# A nanobody against a Morganella DUF3024 protein

The starting design is a nanobody that lies against a strand and neighbouring loops of its target, a DUF3024 domain-containing protein from Morganella. All structures and binding effects here are computed, not measured.

Target: MTLKNMGIANITQCIESFMEKRRPPEYTDDESDLMYNINGWNILISEFKHLPWFLGKIKKDVVKITYDSRHKHWNLYYQAEKRWIPHPDSPATTFPDAINIIEDDINGLFFDKWHTP

Starting nanobody: QVQLQESGGGLVQAGGSLRLSCAASGRTFSTLPMGWFRQAPGKEREFVATISPDGSSTYYTDSVKGRFTISRDNAKNTVYLQMNSLKPDDTAVYYCAAFEPLNTSLDGSEREIYWGQGTQVTVSS

The predicted pose of the binder on its target:
């Protein structure tokens, strides 16, 4: 079973709604720094930050979400030292629950906490 | 894979100076842009300064322009931050950073940050 079979439009809408909530209030376009990619069983969320002088951009893949069709749940991973590590609140029963865990980021494990100028 | 170790932090009175050093290990130091970030208590880590691989280009956050100077010595695999005219607001843990190319980047423009362990700078009034 693939993500196509689970209604990819519903998953996409859920991710897009999450990303809309993280959009800065209005005119700060350099704060639009999340993207996602769906590949087979994997959903990858990446964080970008721009450096204005001689570097293109800083990218880190910060969340990996995988569907376990055998157990009917969603596994969540964060990246530390270039390794994907299961999140303490993983697995999530539903995809919206997975997104809530990511959005809450209670332990600060998903997103880098630093600023560019 | 680069490893970074900062030194030179300490306690200094406002108006004083400190020089931070960051020793890098790894075979590619001279090819990497390097930088300094800082994290004040209760705040998120913020960018301070960066320097190009050959040292020819530098960039600073506005709050430190004219007071801080980043430099590097590629023969010693070391990057420096000279901090002058220090203010209490400069109190933070200072982190050295290396900007390594992502091996998955198709256009070669995307990088990731490697951090040092940090060194404390405390500026008293």
């Amino acid at each position: 079973m693939t993500l196509k079979n689970m209604g990819i439009a519903n998953i996409t809408q859920c991710i897009e709604s999450f990303m809309e909530k993280r959009r800065p209030p209005e005119y700060t376009d350099d704060e639009s720094d999340l993207m996602y990619n769906i590949n087979g069983w994997n959903i990858l969320i990446s964080e970008f930050k721009h450096l204005p002088w001689f570097l293109g951009k800083i990218k880190k893949d910060v969340v990996k979400i995988t569907y376990d069709s055998r157990h009917k749940h969603w596994n969540l991973y964060y990246q530390a030292e270039k390794r994907w590590i299961p999140h303490p609140d993983s697995p999530a029963t539903t995809f919206p629950d997975a997104i809530n865990i990511i959005e809450d980021d209670i332990n600060g494990l998903f997103f880098d906490k630093w600023h560019t100028p | 894979q680069v490893q970074l170790q900062e030194s030179g932090g300490g306690l200094v009175q406002a108006g004083g100076s400190l020089r931070l050093s960051c020793a890098a290990s790894g075979r590619t130091f001279s090819t990497l842009p390097m930088g300094w970030f800082r994290q004040a208590p209760g705040k998120e880590r913020e960018f301070v300064a960066t320097i190009s691989p050959d040292g020819s280009s530098t960039y600073y956050t506005d709050s430190v322009k004219g007071r801080f100077t980043i430099s590097r010595d590629n023969a010693k695999n070391t990057v420096y931050l000279q901090m002058n005219s220090l203010k209490p607001d400069d109190t933070a843990v200072y982190y050295c950073a290396a900007f390594e190319p992502l091996n998955t980047s198709l256009d070669g423009s995307e990088r990731e940050i490697y951090w040092g362990q940090g060194t404390q700078v405390t500026v008293s009034s």

Numbering is sequential along each chain, with no antibody scheme. CDR3 pairs backbone to backbone with the target's Lys57 and Lys59, while CDR1 and CDR2 cover the target's Trp53–Leu55 loop. The nanobody framework meets the target's tail around Trp114.

## The CDR3 strand

What does Glu110→Ile + Ile113→Glu do to the nanobody?

Prediction: Affinity falls sharply. Originally, binder Glu110 lies against target Phe48, Lys57 and Lys59, and binder Ile113 against target Ile58 and Trp114. The mutant has no reliable pose, perhaps because a charge now sits between hydrophobic partners.

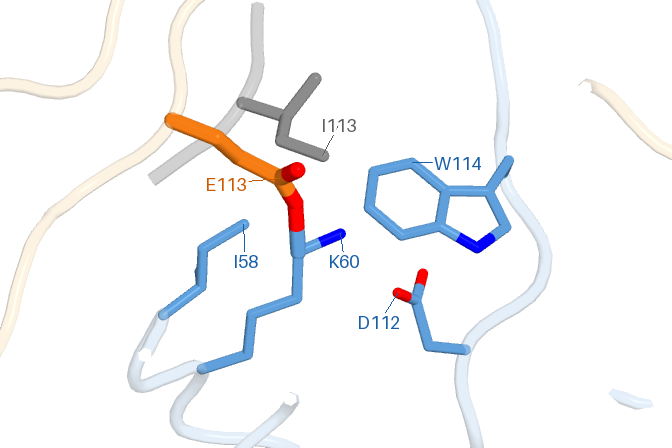
Ile113→Glu near target Ile58 and Trp114, with the old side chain gray, the new one orange and target residues blue. In every panel, a dashed line is a polar contact in that particular model; the discussion ignores those that don't recur across predictions.

How does Pro101→Leu + Ser109→Pro compare with the start?

Prediction: The modelled interface deteriorates. Binder Pro101 has no steady contact and Ser109 only grazes target Gly56 and Lys57, so lost contacts hardly explain why the mutant cannot be placed confidently. Moving a proline may alter the loop's shape.

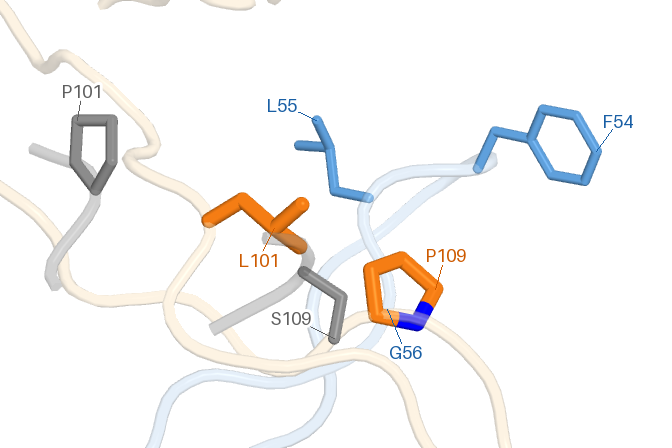
Ser109→Pro and Pro101→Leu near target Phe54, Leu55 and Gly56.

What about Ser109→Pro + Arg111→Tyr?

Prediction: The pair is about neutral, so the start stays. Binder Tyr111 keeps arginine's backbone hydrogen bonds to target Lys57 and Lys59, which need no particular side chain. Binder Pro109 gains packing on target Leu55 and Gly56 and a backbone bond to Lys57. However, binder positions 33, 99 and 111 lose target Leu55, and Ile113 loses target Trp114, so gains and losses may cancel.

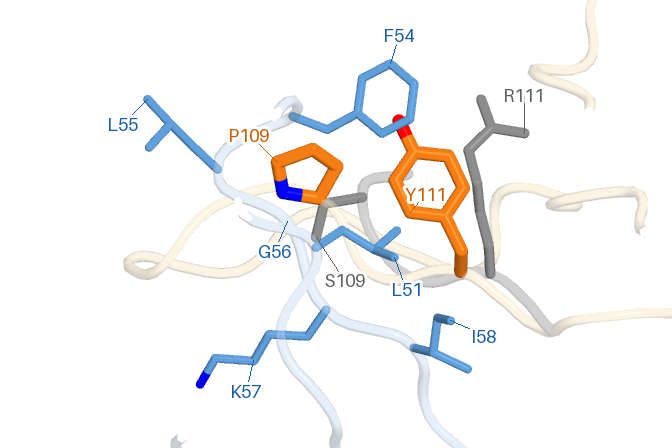
Arg111→Tyr and Ser109→Pro beside target Leu55 to Ile58.

Where does Phe99→Asn + Ser109→Gln lead?

Prediction: It greatly impairs binding, and no dependable pose emerges. Binder Phe99 normally covers target Leu51, Leu55 and Ile58. A small polar amide is probably a poor replacement there, although the substitution at the lightly engaged Ser109 may contribute.

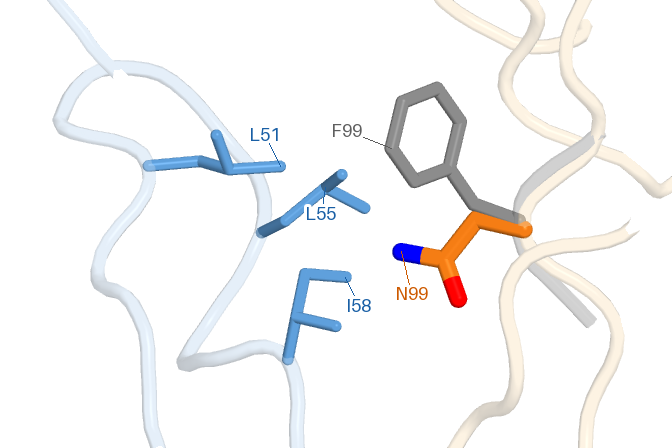
Phe99→Asn, laid onto the earlier pose, with target Leu51, Leu55 and Ile58.

## Around the target's aromatic loop

What follows from Ser52→Pro + Arg111→Leu?

Prediction: Affinity falls, and the placement becomes uncertain. Binder Ser52 had touched target Phe54, while Arg111 lay on target Leu55 and paired with the strand. Proline may distort CDR2, or leucine may suit the strand poorly.

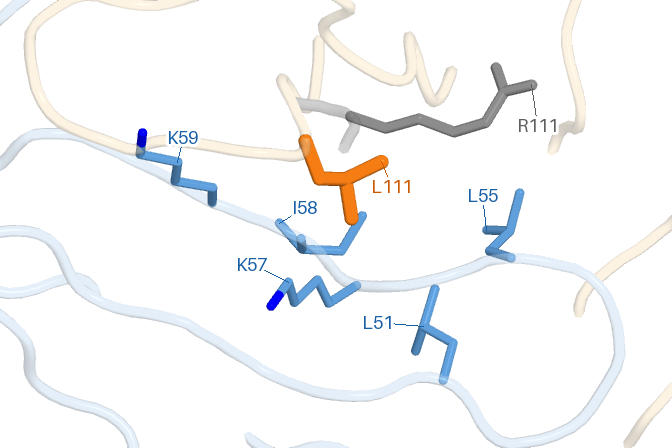
Arg111→Leu, laid onto the earlier pose, near target Leu55, Lys57 and Lys59.

How does Tyr59→Asn + Ile113→Trp fare?

Prediction: It is strongly deleterious, with no trustworthy pose. Asparagine removes the binder ring that rested on target Trp53 and Pro117. Tryptophan is hydrophobic like isoleucine, but may be too bulky beside target Ile58 and Trp114.

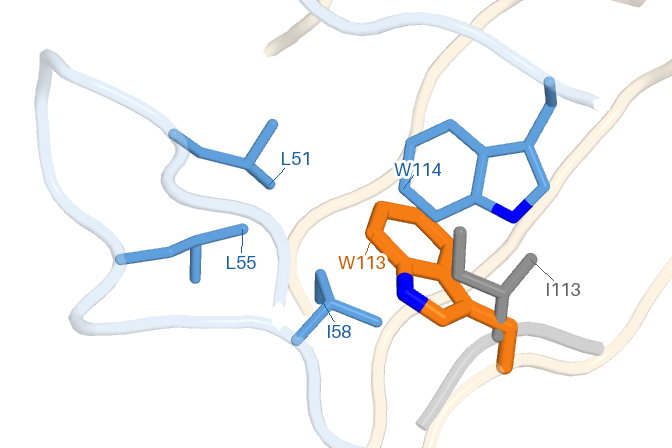
Ile113→Trp, laid onto the earlier pose, with target Leu55, Ile58 and Trp114.

What happens with Pro33→Ala + Tyr59→Pro?

Prediction: Affinity rises greatly, making this the best design so far. Binder Ala33 keeps target Phe54 but releases Leu55, and binder Pro59 touches target Trp53 and Phe54 instead of Trp53 and Pro117. Binder Ser109 gains a backbone bond to target Lys57, and Arg111 bonds to the backbone of target Leu55, while Arg45 loses its bond to target Lys113. Compact side chains may seat the aromatic loop better, but neither substitution is tested alone.

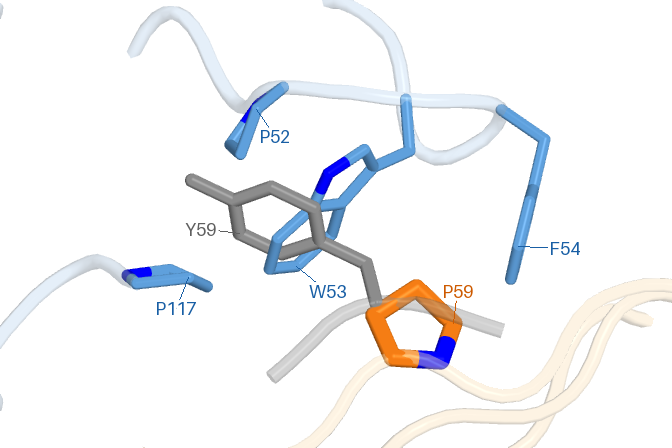
Tyr59→Pro beside target Trp53, Phe54 and Pro117.

With both carried forward, what does Phe99→Glu + Tyr114→Thr do?

Prediction: The modelled interface deteriorates badly, leaving no convincing pose. Binder position 99 again brings a polar group to the target's leucines and Ile58, this time a charged one. Threonine also removes the binder ring that lay against target Lys82, so the cause may be shared.

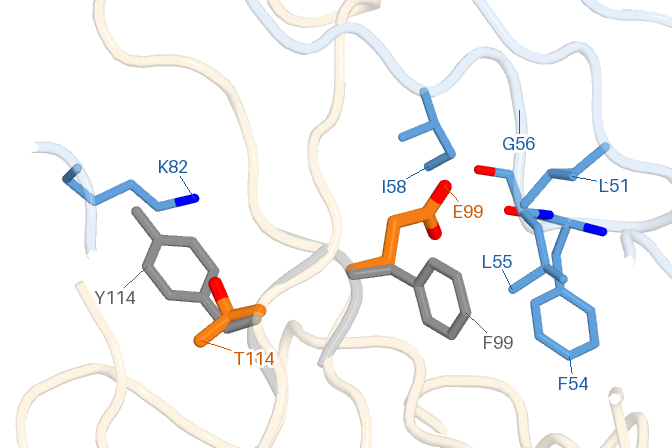
Phe99→Glu and Tyr114→Thr, laid onto the earlier pose, near target Leu55, Ile58 and Lys82.

And Pro59→Tyr + Glu112→Asp?

Prediction: Binding is impaired relative to the best design so far. Binder Tyr59 keeps target Trp53, but both it and Ala33 lose target Phe54. The shorter binder Asp112 retains the salt bridge to target Lys82 without the packing. New framework bonds to the target's tail apparently do not compensate.

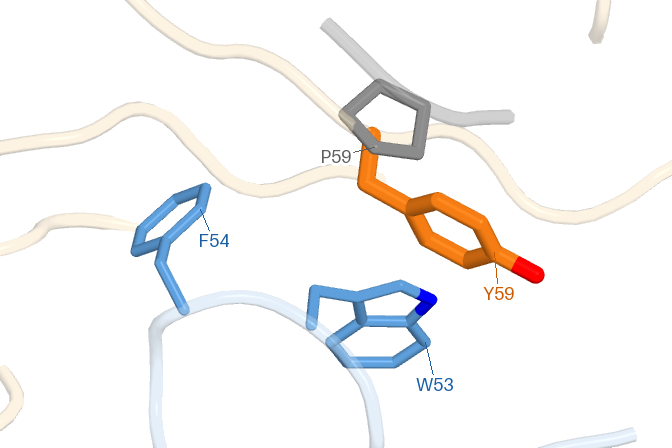
Pro59→Tyr beside target Trp53 and Phe54.

## CDR3 and its CDR1 and CDR2 neighbours

What is the effect of Leu106→Pro + Glu110→Ile?

Prediction: It improves binding and becomes the best design so far. Binder position 106 has no steady contact before or after. Binder Ile110 gives up glutamate's salt bridge to target Lys57 and only brushes Lys57 and Lys59, while binder Ile113 gains a backbone bond to target Lys82. These contacts explain little, though proline might stiffen the loop and branched isoleucine favors extended backbones. The result also casts suspicion on Ile113→Glu in the first mutant.

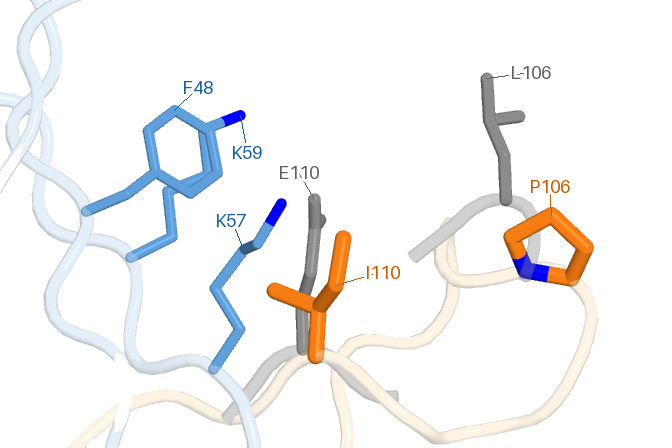
Glu110→Ile and Leu106→Pro, with target Phe48, Lys57 and Lys59.

Building on that design, how does Ala33→Pro + Ser109→Pro do?

Prediction: Affinity drops steeply, and the pose is unresolved. Binder Ala33 had touched target Phe54, and Ser109 had bonded to the backbone of target Lys57. These two prolines coexisted in the earlier neutral mutant, so their cost probably depends on the surrounding residues.

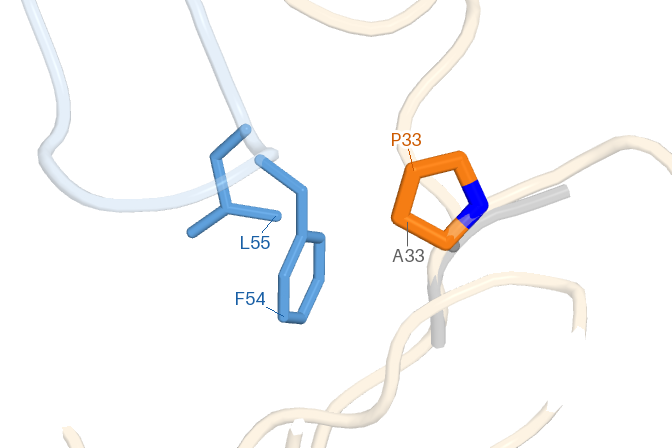
Ala33→Pro, laid onto the earlier pose, beside target Phe54 and Leu55.

What comes of Ile51→Leu + Ile110→Leu?

Prediction: The pair is highly deleterious. Binder position 51 still only skims target Phe54, while Leu110 packs more fully against target Phe48, Lys57 and Lys59. Yet the nanobody shifts, and its framework loses contacts with target Lys82, Lys113 and Trp114. Closer local packing may come at the expense of the overall fit.

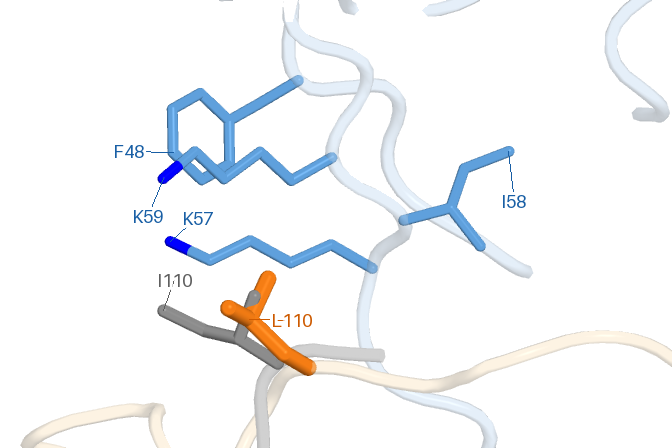
Ile110→Leu near target Phe48, Lys57 and Lys59.

How about Arg111→Leu + Tyr114→Arg?

Prediction: Binding is severely impaired, with no credible placement. Leucine cannot reproduce the side-chain hydrogen bond from binder Arg111 to the backbone of target Leu55. Arginine at binder position 114 replaces a ring with a positive charge that may repel target Lys82.

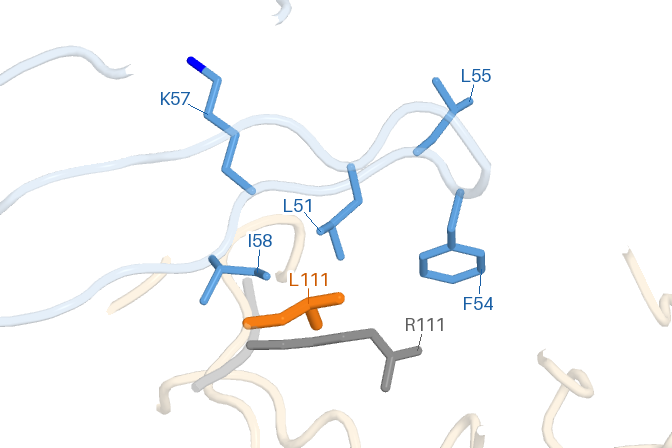
Arg111→Leu beside target Phe54, Leu55 and Lys57.

What does Ser57→Lys + Glu112→Thr bring?

Prediction: The modelled interface deteriorates markedly. Binder position 57 still touches target Phe54, but binder Thr112 loses the salt bridge to target Lys82 and merely grazes Lys59. Binder Gln1 also loses that Lys82 contact. The missing charge pair is a plausible cause.

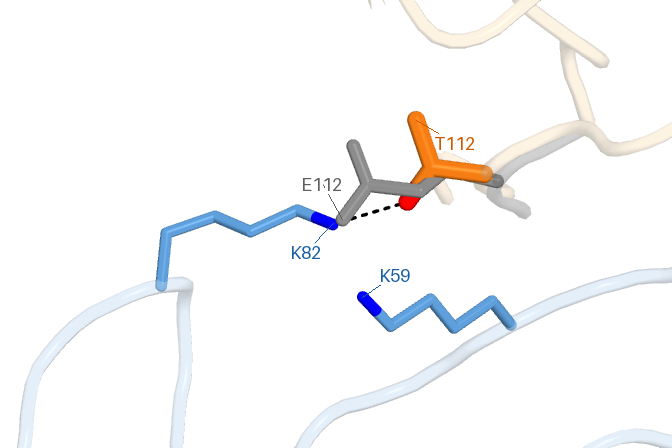
Glu112→Thr with target Lys59 and Lys82.

Where does Ser57→Leu + Ser109→Gly leave the design?

Prediction: Affinity falls a long way. Binder Leu57 still touches target Phe54, and Gly109 keeps the backbone bond to target Lys57. Elsewhere, binder Phe47 gains target Leu51, Pro52 and Leu55, while Ile113 loses target Trp114. The substituted positions' contacts do not explain the loss, though glycine may loosen CDR3.

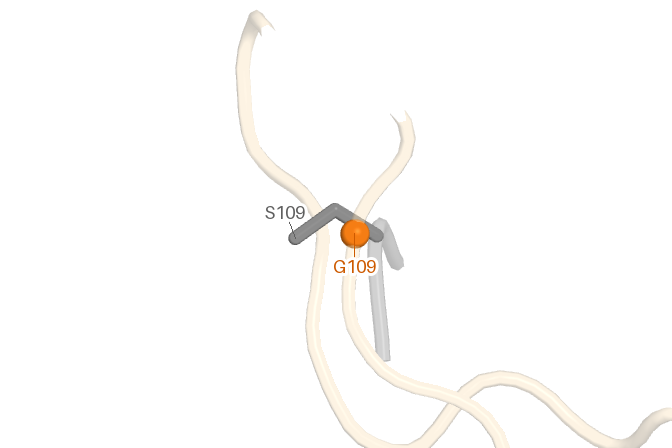
Ser109→Gly, with no target residue close enough to be drawn.

## What the target wants

The overall best design carries Pro33→Ala + Tyr59→Pro + Leu106→Pro + Glu110→Ile. It is predicted to bind far better than the start, with moderate confidence in the modelled interface.

Final nanobody: QVQLQESGGGLVQAGGSLRLSCAASGRTFSTLAMGWFRQAPGKEREFVATISPDGSSTPYTDSVKGRFTISRDNAKNTVYLQMNSLKPDDTAVYYCAAFEPLNTSPDGSIREIYWGQGTQVTVSS

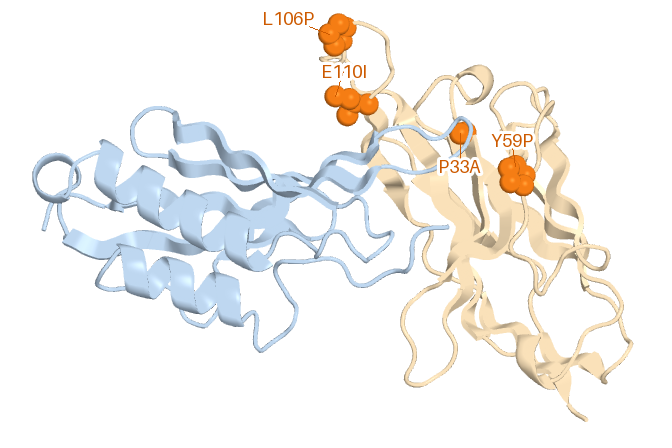
The final complex, with the target pale blue, the binder pale orange and the substituted side chains as orange spheres.

Because substitutions came in pairs, preferences at single positions remain inferences. The predictions favor compact binder residues at 33 and 59 against target Trp53 and Phe54, with hydrophobic Phe99 and Ile113 covering target Leu55, Ile58 and Trp114. They favor CDR3 backbone pairing with target Lys57 and Lys59 through Ser109 and Arg111, supported by Pro106 and Ile110 together. Target Lys82 appears to want glutamate at binder position 112 and tyrosine at 114, while the binder's framework Phe37, Glu44, Arg45, Phe47 and Trp115 hold the target's tail.

In the binder, the predictions argue against polar residues at 99, charge or extra bulk at 113, leucine at 111, losing the acid at 112, and larger side chains at 57.